Scientist: This site on a Pseudomonadota pyridoxamine 5'-phosphate oxidase N-terminal domain-containing protein mixes greasy side chains with charged ones. How does a 74-residue minibinder cover the first kind while accommodating the second?

The target is: MTESSVEGVQNNATEMLKEHHTLTISTRDNASVWSATVFYVSDSNLNLFFLSSEKSRHIQHINMNPEVSATVYKDQKDWEKLKGIQISGTVESVKGLEREHTIDQYLEKYEYLNRVINHPLNEDEEKIGSRFKSILFFKLKPSLIRIINNQVAFGHKEQIEKKGGKWELS

The starting binder, our first parent sequence, is: GKEEEEALAARYRKEIKELREDLGALQRLADKTVSGALGMGEEEKKQALQFVDMLSNVANQAIYEMEAAIKRMQ

Backbone model:
């Protein structure tokens, strides 16, 4: 308990995000709310990158209101094993050099994708690789991260918020 | 106007066709992965199926929205 620190929570969140592959993002416009599950990659600054169609309902919402919430959890029967992350933040599109960097993160995480892009074995893989290179990427920039981990203790949680560009315990 | 809507619907129908071809390629890859025809190890197979699911979901969401838009134009 005396070991809680901003760096400790950041490291814990970084490792938990690497262990998971999907997040559920909750979005809204003036009329409705929506939730969608997307695959993501993350970086050491706790940003989460995901791909989506610009026509999807969640991207249409984000274009109207970039403020979102998200969760990263695995389904659990046993409440004692509940472990996951709750996120508040904003979403923006990824362009230019940052987009190229994001593609590299996907290629590092998914060895199969790296082969499909660089050494496709057939026409189907060529088409799939081409589709991936043209798809839009988005970045979720967290402003609040809460870790829930009942495996540590009853109702155990740790939280950081970004204030003035710096993470702080909250 | 009507002419603008007809042009948009035609464009969406073409894009839907292309996305459905992409879904076909993705499904064939998934089938070959499951059958073992590509000679993948278990980790590579798992990654391939996750990637197929990821791209298929993106394509299906776009198709759903475009089909709904076309239907509203009719």
């Amino acid at each position: 308990m005396t070991e809680s620190s901003v760096e400790g929570v950041q490291n814990n969140a970084t490792e938990m995000l690497k262990e998971h592959h999907t997040l559920t993002i909750s979005t809204r416009d003036n009329a409705s709310v929506w939730s969608a599950t997307v695959f993501y990659v993350s970086d050491s600054n706790l940003n989460l990158f995901f791909l989506s169609s610009e026509k999807s309902r969640h991207i249409q919402h984000i274009n109207m209101n970039p403020e979102v919430s998200a969760t990263v959890y695995k389904d659990q029967k046993d409440w004692e094993k509940l472990k996951g992350i709750q996120i508040s933040g904003t979403v923006e599109s990824v362009k230019g050099l940052e987009r190229e960097h994001t593609i590299d993160q996907y290629l590092e995480k998914y060895e199969y994708l790296n082969r499909v892009i660089n050494h496709p074995l057939n026409e189907d893989e060529e088409k799939i690789g081409s589709r991936f290179k043209s798809i839009l990427f988005f970045k979720l920039k967290p402003s609040l991260i809460r870790i829930i981990n009942n495996q540590v203790a009853f109702g155990h949680k740790e939280q950081i918020e970004k204030k003035g560009g710096k993470w702080e315990l909250s | 106007g009507k002419e603008e809507e007809e042009a948009l619907a035609a464009r969406y129908r073409k894009e839907i066709k292309e996305l459905r071809e992409d879904l076909g390629a993705l499904q064939r890859l998934a089938d070959k992965t499951v059958s073992g025809a590509l000679g993948m190890g278990e980790e590579e197979k798992k990654q391939a199926l996750q990637f197929v699911d990821m791209l298929s979901n993106v394509a299906n969401q776009a198709i759903y929205e475009m089909e709904a838009a076309i239907k509203r134009m009719q």

Colleague: It lays two helices across the site. The structures and binding effects are all computed, so however plausible they seem, none is a measurement.

Scientist: Were the binder to carry Q50->T and V58->H, how would it fare against the parent sequence?

Colleague: Likely on par, so the parent stays. Binder Q50 only grazes target H21 and Y110, whereas T50 rests on target F39. H58 keeps valine's contacts with target L51, S52, S53 and I135 and hydrogen-bonds to the S53 backbone, with no apparent net benefit.

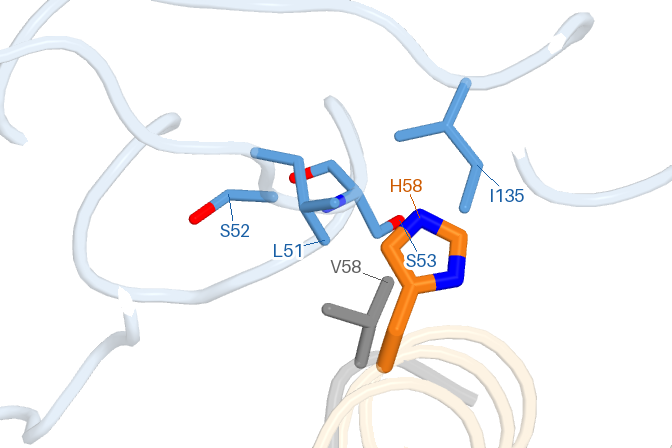
Binder V58->H, with the old side chain gray, the new one orange, and target L51, S52, S53 and I135 blue. The close-ups each come from a single predicted structure, whose polar contacts are dashed; some don't hold up in repeat predictions, and the text doesn't count them.

Scientist: Would the F51->L candidate be preferred for engaging the target?

Colleague: Yes, it is predicted to bind better and becomes the parent sequence. Like phenylalanine, leucine meets target L113 and I128, but it trades F132 for Y112, which binder Q47 now also leans against. A smaller hydrophobic side chain may settle more easily here.

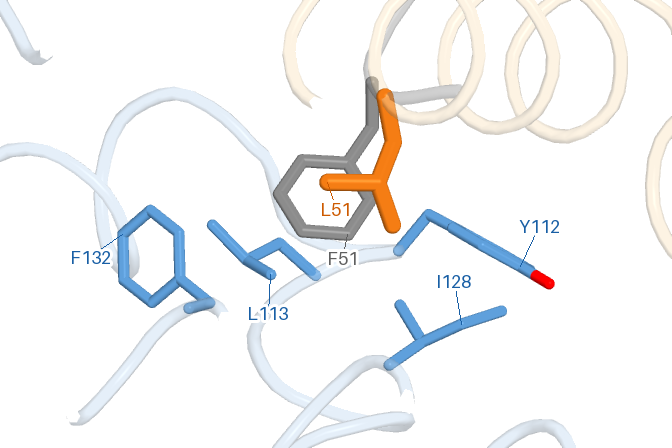
Binder F51->L among target Y112, L113, I128 and F132.

Scientist: Would E15->Q with Q50->I disrupt binding?

Colleague: No, predicted binding looks undisturbed, and the parent stays. Isoleucine keeps position 50 on target F39 and adds Y110. Target K55, however, loses its salt bridge to binder E15 and its contact with binder Y12. The changes may offset each other.

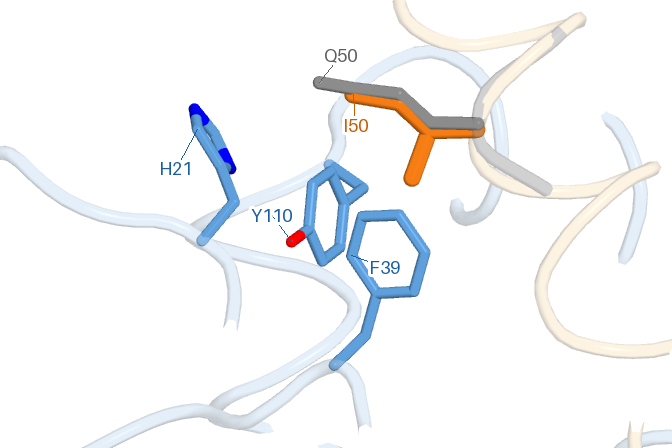
Binder Q50->I near target H21, F39 and Y110.

Scientist: I'm curious whether A25->W with M40->Y holds the target more firmly.

Colleague: No, just as firmly in the predictions, so neither is kept. W25 stays on target I128 while exchanging D124 for K127. In the binder's loop, Y40 adds hydrogen bonds to target Y112 and E125. Binder K32 replaces R28 as the salt-bridge partner of target D124, so the interface seems rearranged more than improved.

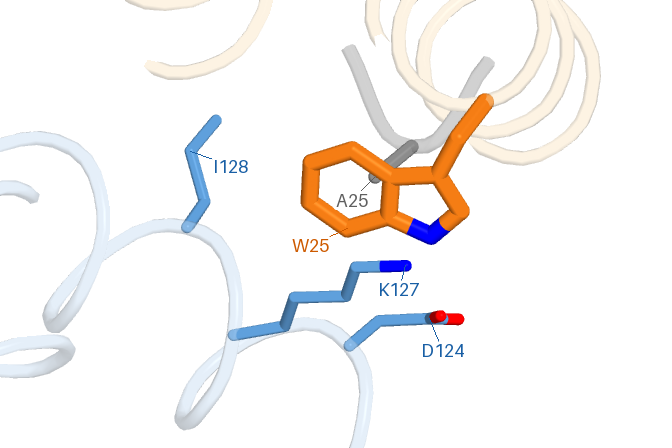
Binder A25->W beside target D124, K127 and I128.

Scientist: What is the net effect of E15->Y?

Colleague: A predicted loss in binding. Glutamate on the binder's first helix pairs with target K55, while tyrosine finds no lasting partner. Losing that charge attraction is the likely cost, and E15 stays.

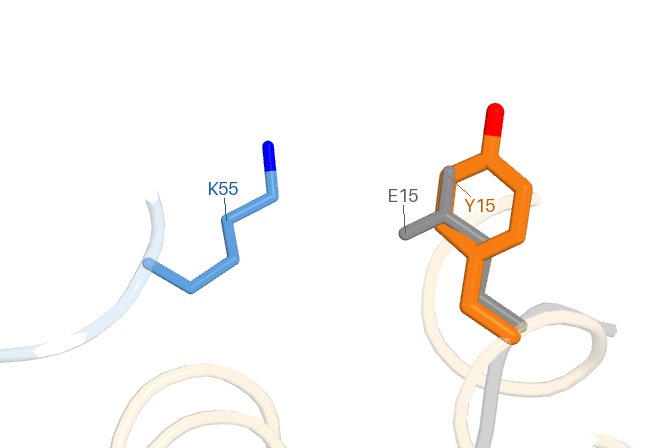
Binder E15->Y near target K55.

Scientist: How would a binder carrying A25->E and L55->F fare?

Colleague: Worse than the parent, the predictions say. E25 gives up alanine's contacts with target D124 and I128 for a salt bridge to K127. Binder L55 only skims target I128, F132 and I135, whereas F55 presses against them and target L51. The ring may crowd this patch, or glutamate may sit poorly near target D124, but neither edit is isolated.

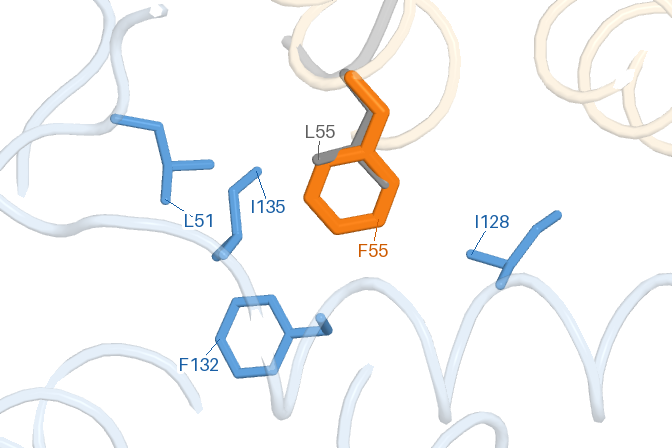
Binder L55->F among target L51, I128, F132 and I135.

Scientist: Would a candidate with D22->L and L51->A be preferred?

Colleague: No, the parent is expected to bind better. L22 touches target I128 and R131 but cannot form aspartate's salt bridge to R131. Alanine at binder position 51 loses leucine's hold on target Y112, L113 and I128. Either loss could account for the result.

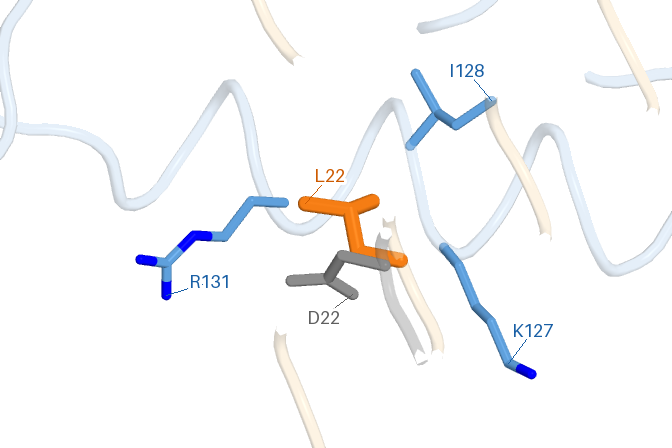
Binder D22->L beside target K127, I128 and R131.

Scientist: Would D22->Y with V58->T disrupt binding?

Colleague: Yes, predicted binding is far worse. Y22 lies against target I128 and R131, again without the salt bridge. T58 keeps valine's neighbours but brings a hydroxyl near target L51 and I135. Burying a polar group can be costly, though its share of this drop is unknown.

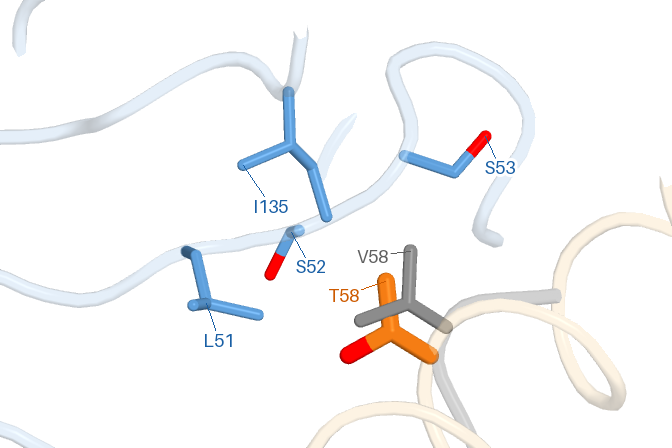
Binder V58->T with target L51, S52, S53 and I135.

Scientist: Do M40->L and N57->L leave the target bound more firmly?

Colleague: Yes, more firmly as modelled, and both enter the parent sequence. L40 keeps methionine's contact with target Y112. Binder N57 has no stable partner, but L57 reaches target T37 and F39. Binder Q50 and Q61 also gain hydrogen bonds, to target H21 and the T37 backbone respectively. The added nonpolar coverage plausibly helps, but the credit belongs to the pair.

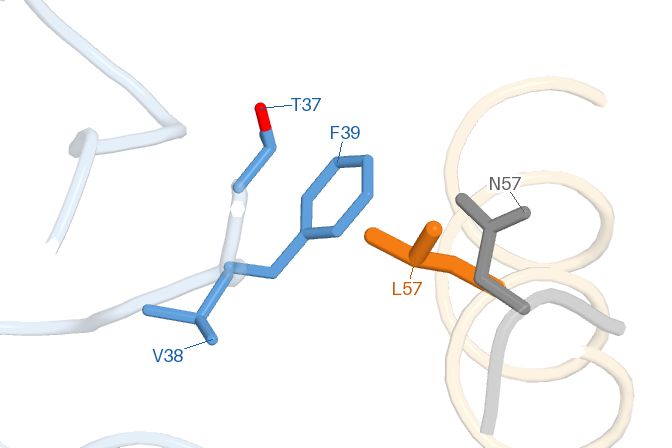
Binder N57->L beside target T37, V38 and F39.

Scientist: What is the net effect of A25->V with Q61->D?

Colleague: No net effect is predicted, so the parent stands. V25 touches target D124 and I128, as alanine does. D61 loses glutamine's hydrogen bond to the target T37 backbone and merely brushes target S56 and H58, suggesting that this bond is dispensable.

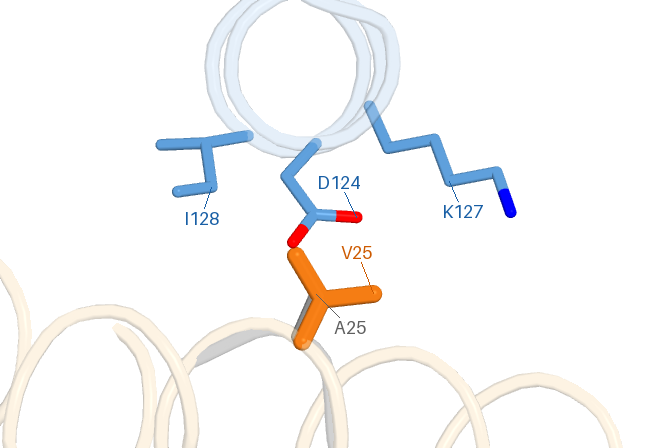
Binder A25->V near target D124, K127 and I128.

Scientist: Were the binder to carry E44->V and L51->Y, how would it fare?

Colleague: Its expected binding is worse than the parent's. V44 rests on target Y112, which glutamate hardly reaches. Y51 retains target Y112, L113 and I128 and adds a hydrogen bond to the I128 backbone. These contacts don't explain the loss, although the phenylalanine comparison also suggests that a ring fits less well than leucine.

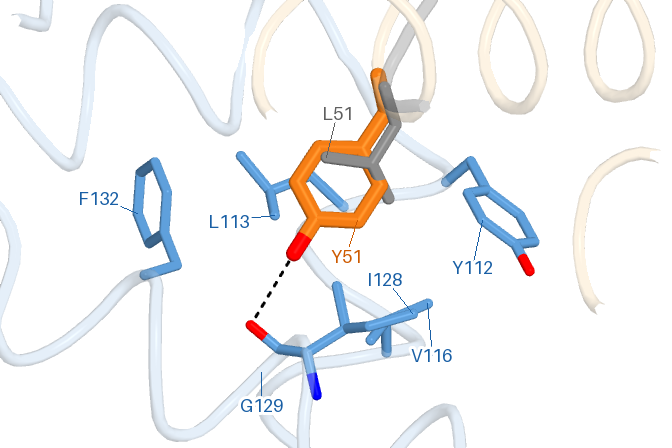
Binder L51->Y among target Y112, L113, V116, I128, G129 and F132.

Scientist: Would the D53->Y candidate be preferred?

Colleague: No, neither it nor the parent is predicted to bind better, so binder D53 stays. Both side chains lie against target F39, and the ring finds no additional partner.

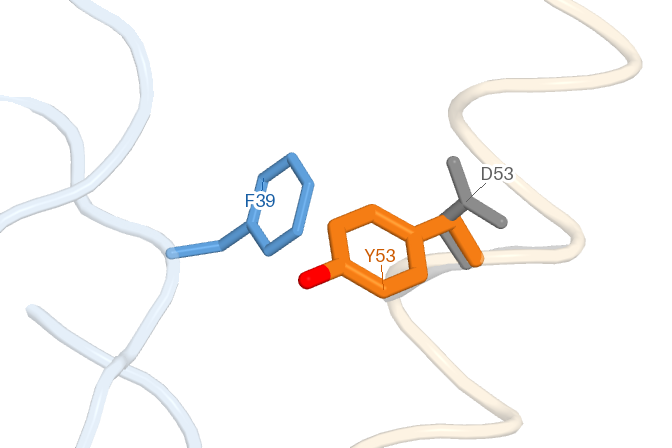
Binder D53->Y beside target F39.

Scientist: Would E15->K with E44->L disrupt binding?

Colleague: Yes, computed binding weakens. L44 gains a footing on target E111 and Y112, but K15 loses the salt bridge to target K55, and binder L51 slips off target I128. The missing charge pair is a plausible cause, as with tyrosine, although the glutamine candidate tolerates its loss alongside another edit.

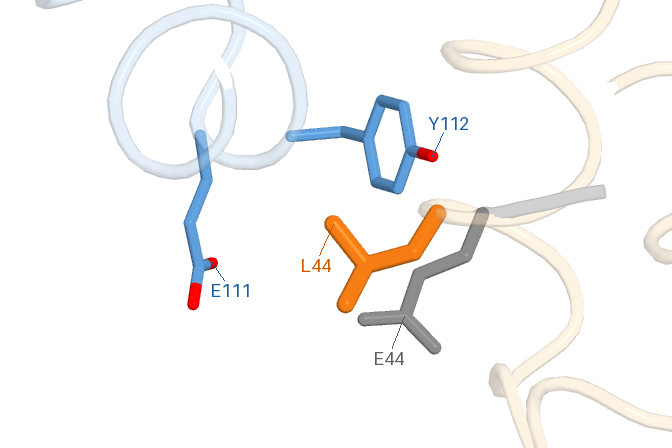
Binder E44->L near target E111 and Y112.

Scientist: I wonder whether D53->H with A62->M holds the target more firmly.

Colleague: No, less firmly according to the predictions. H53 stays on target F39, and M62 settles against target S53, which alanine only grazes. Elsewhere, binder Q50 loses its hydrogen bond to target H21, while binder Q47 gains one to the target L113 backbone. These mixed changes offer no clear cause.

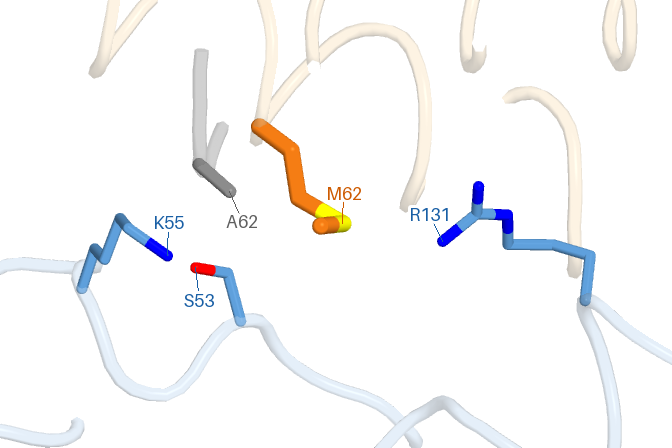
Binder A62->M with target S53, K55 and R131.

Scientist: What is the net effect of L55->M with Q61->D?

Colleague: A predicted gain in binding, and this candidate becomes the parent sequence. Binder L55 contacts only target F132, while M55 also reaches I128, R131 and I135. D61 again gives up the bond to target T37. Flexible methionine may follow this surface better than leucine or a rigid ring, though neither edit appears alone.

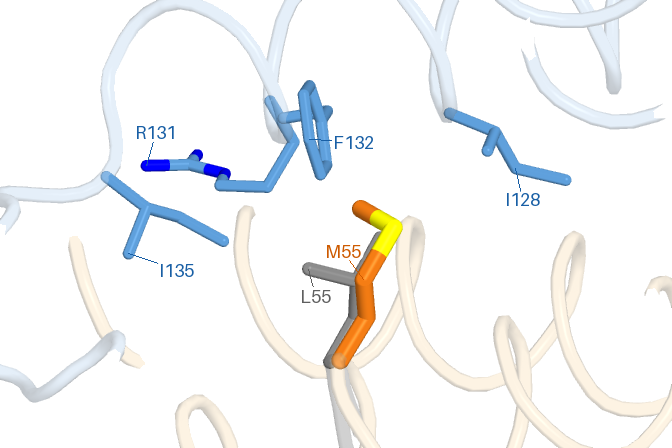
Binder L55->M among target I128, R131, F132 and I135.

Scientist: How would the binder fare with G1->S and D22->F?

Colleague: Worse than the parent, as modelled. Neither glycine nor serine at the binder's tip engages the target steadily. F22 meets target I128 and R131 but forfeits the salt bridge. Every candidate replacing D22 shares that loss and fares worse, which implicates the charge, although each carries a second edit.

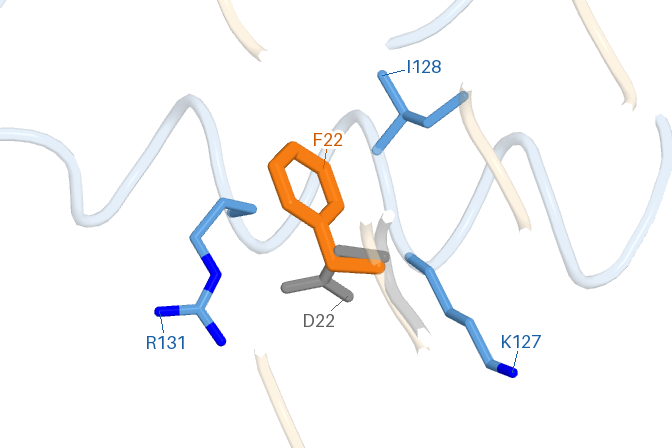
Binder D22->F beside target K127, I128 and R131.

Scientist: Would the A48->W candidate be preferred?

Colleague: No, the parent is predicted to bind far better. Alanine sits against target Y112, and tryptophan extends to L113 and V116. However, binder Q47 loses its hydrogen bond to the target Y112 backbone, and binder E44 ends up near the like charge of target E111. The bulky ring probably forces the helix out of its favored position.

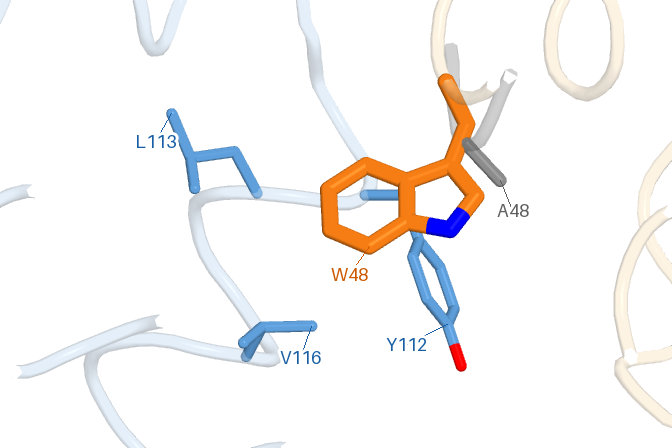
Binder A48->W with target Y112, L113 and V116.

Scientist: Which sequence ranks best overall?

Colleague: The one carrying M40->L, F51->L, L55->M, N57->L and Q61->D. Its predicted binding is far better than the start's, and its interface is modelled with confidence.

Its sequence is: GKEEEEALAARYRKEIKELREDLGALQRLADKTVSGALGLGEEEKKQALQLVDMMSLVANDAIYEMEAAIKRMQ

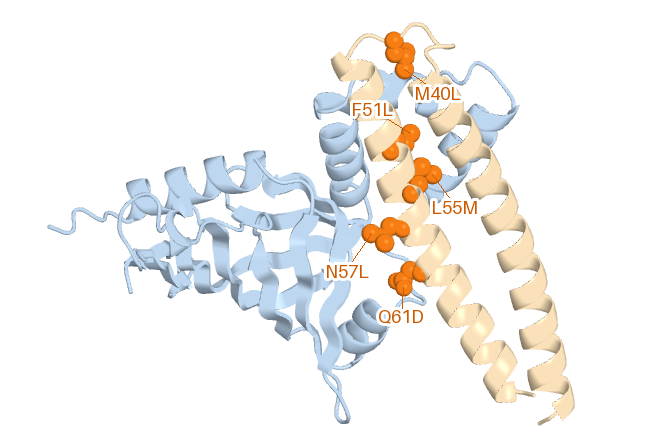
The whole final complex, with the target pale blue, the binder pale orange, and side chains that differ from the start as orange spheres.

Scientist: So what does this target want from a binder?

Colleague: The predictions favor nonaromatic, hydrophobic side chains along the binder's second helix. Leucine at 51, against target L113 and F132 in the final complex, has the most direct support. Methionine at 55 spans target I128, R131, F132 and I135, and leucine at 57 covers target F39, though both arrive in paired edits. Binder V58 sits against target L51 and I135. Around target Y112, the favored arrangement is a small binder A48, a backbone hydrogen bond from Q47, and L40 in the loop.

On the first helix, the predictions favor acidic residues at 15 and 22, paired with target K55 and R131. Binder positions 25, 50 and 53 accept some substitutions without an evident gain. What the predictions discourage is bulk at 48, a ring at 51, and trading those acidic residues for greasy ones. Alanine at 51, phenylalanine at 55 and threonine at 58 are also suspect, on paired evidence only. Extra contacts alone do not reliably improve predicted binding, which seems to depend on side chains that fit the space and preserve the neighbouring polar interactions.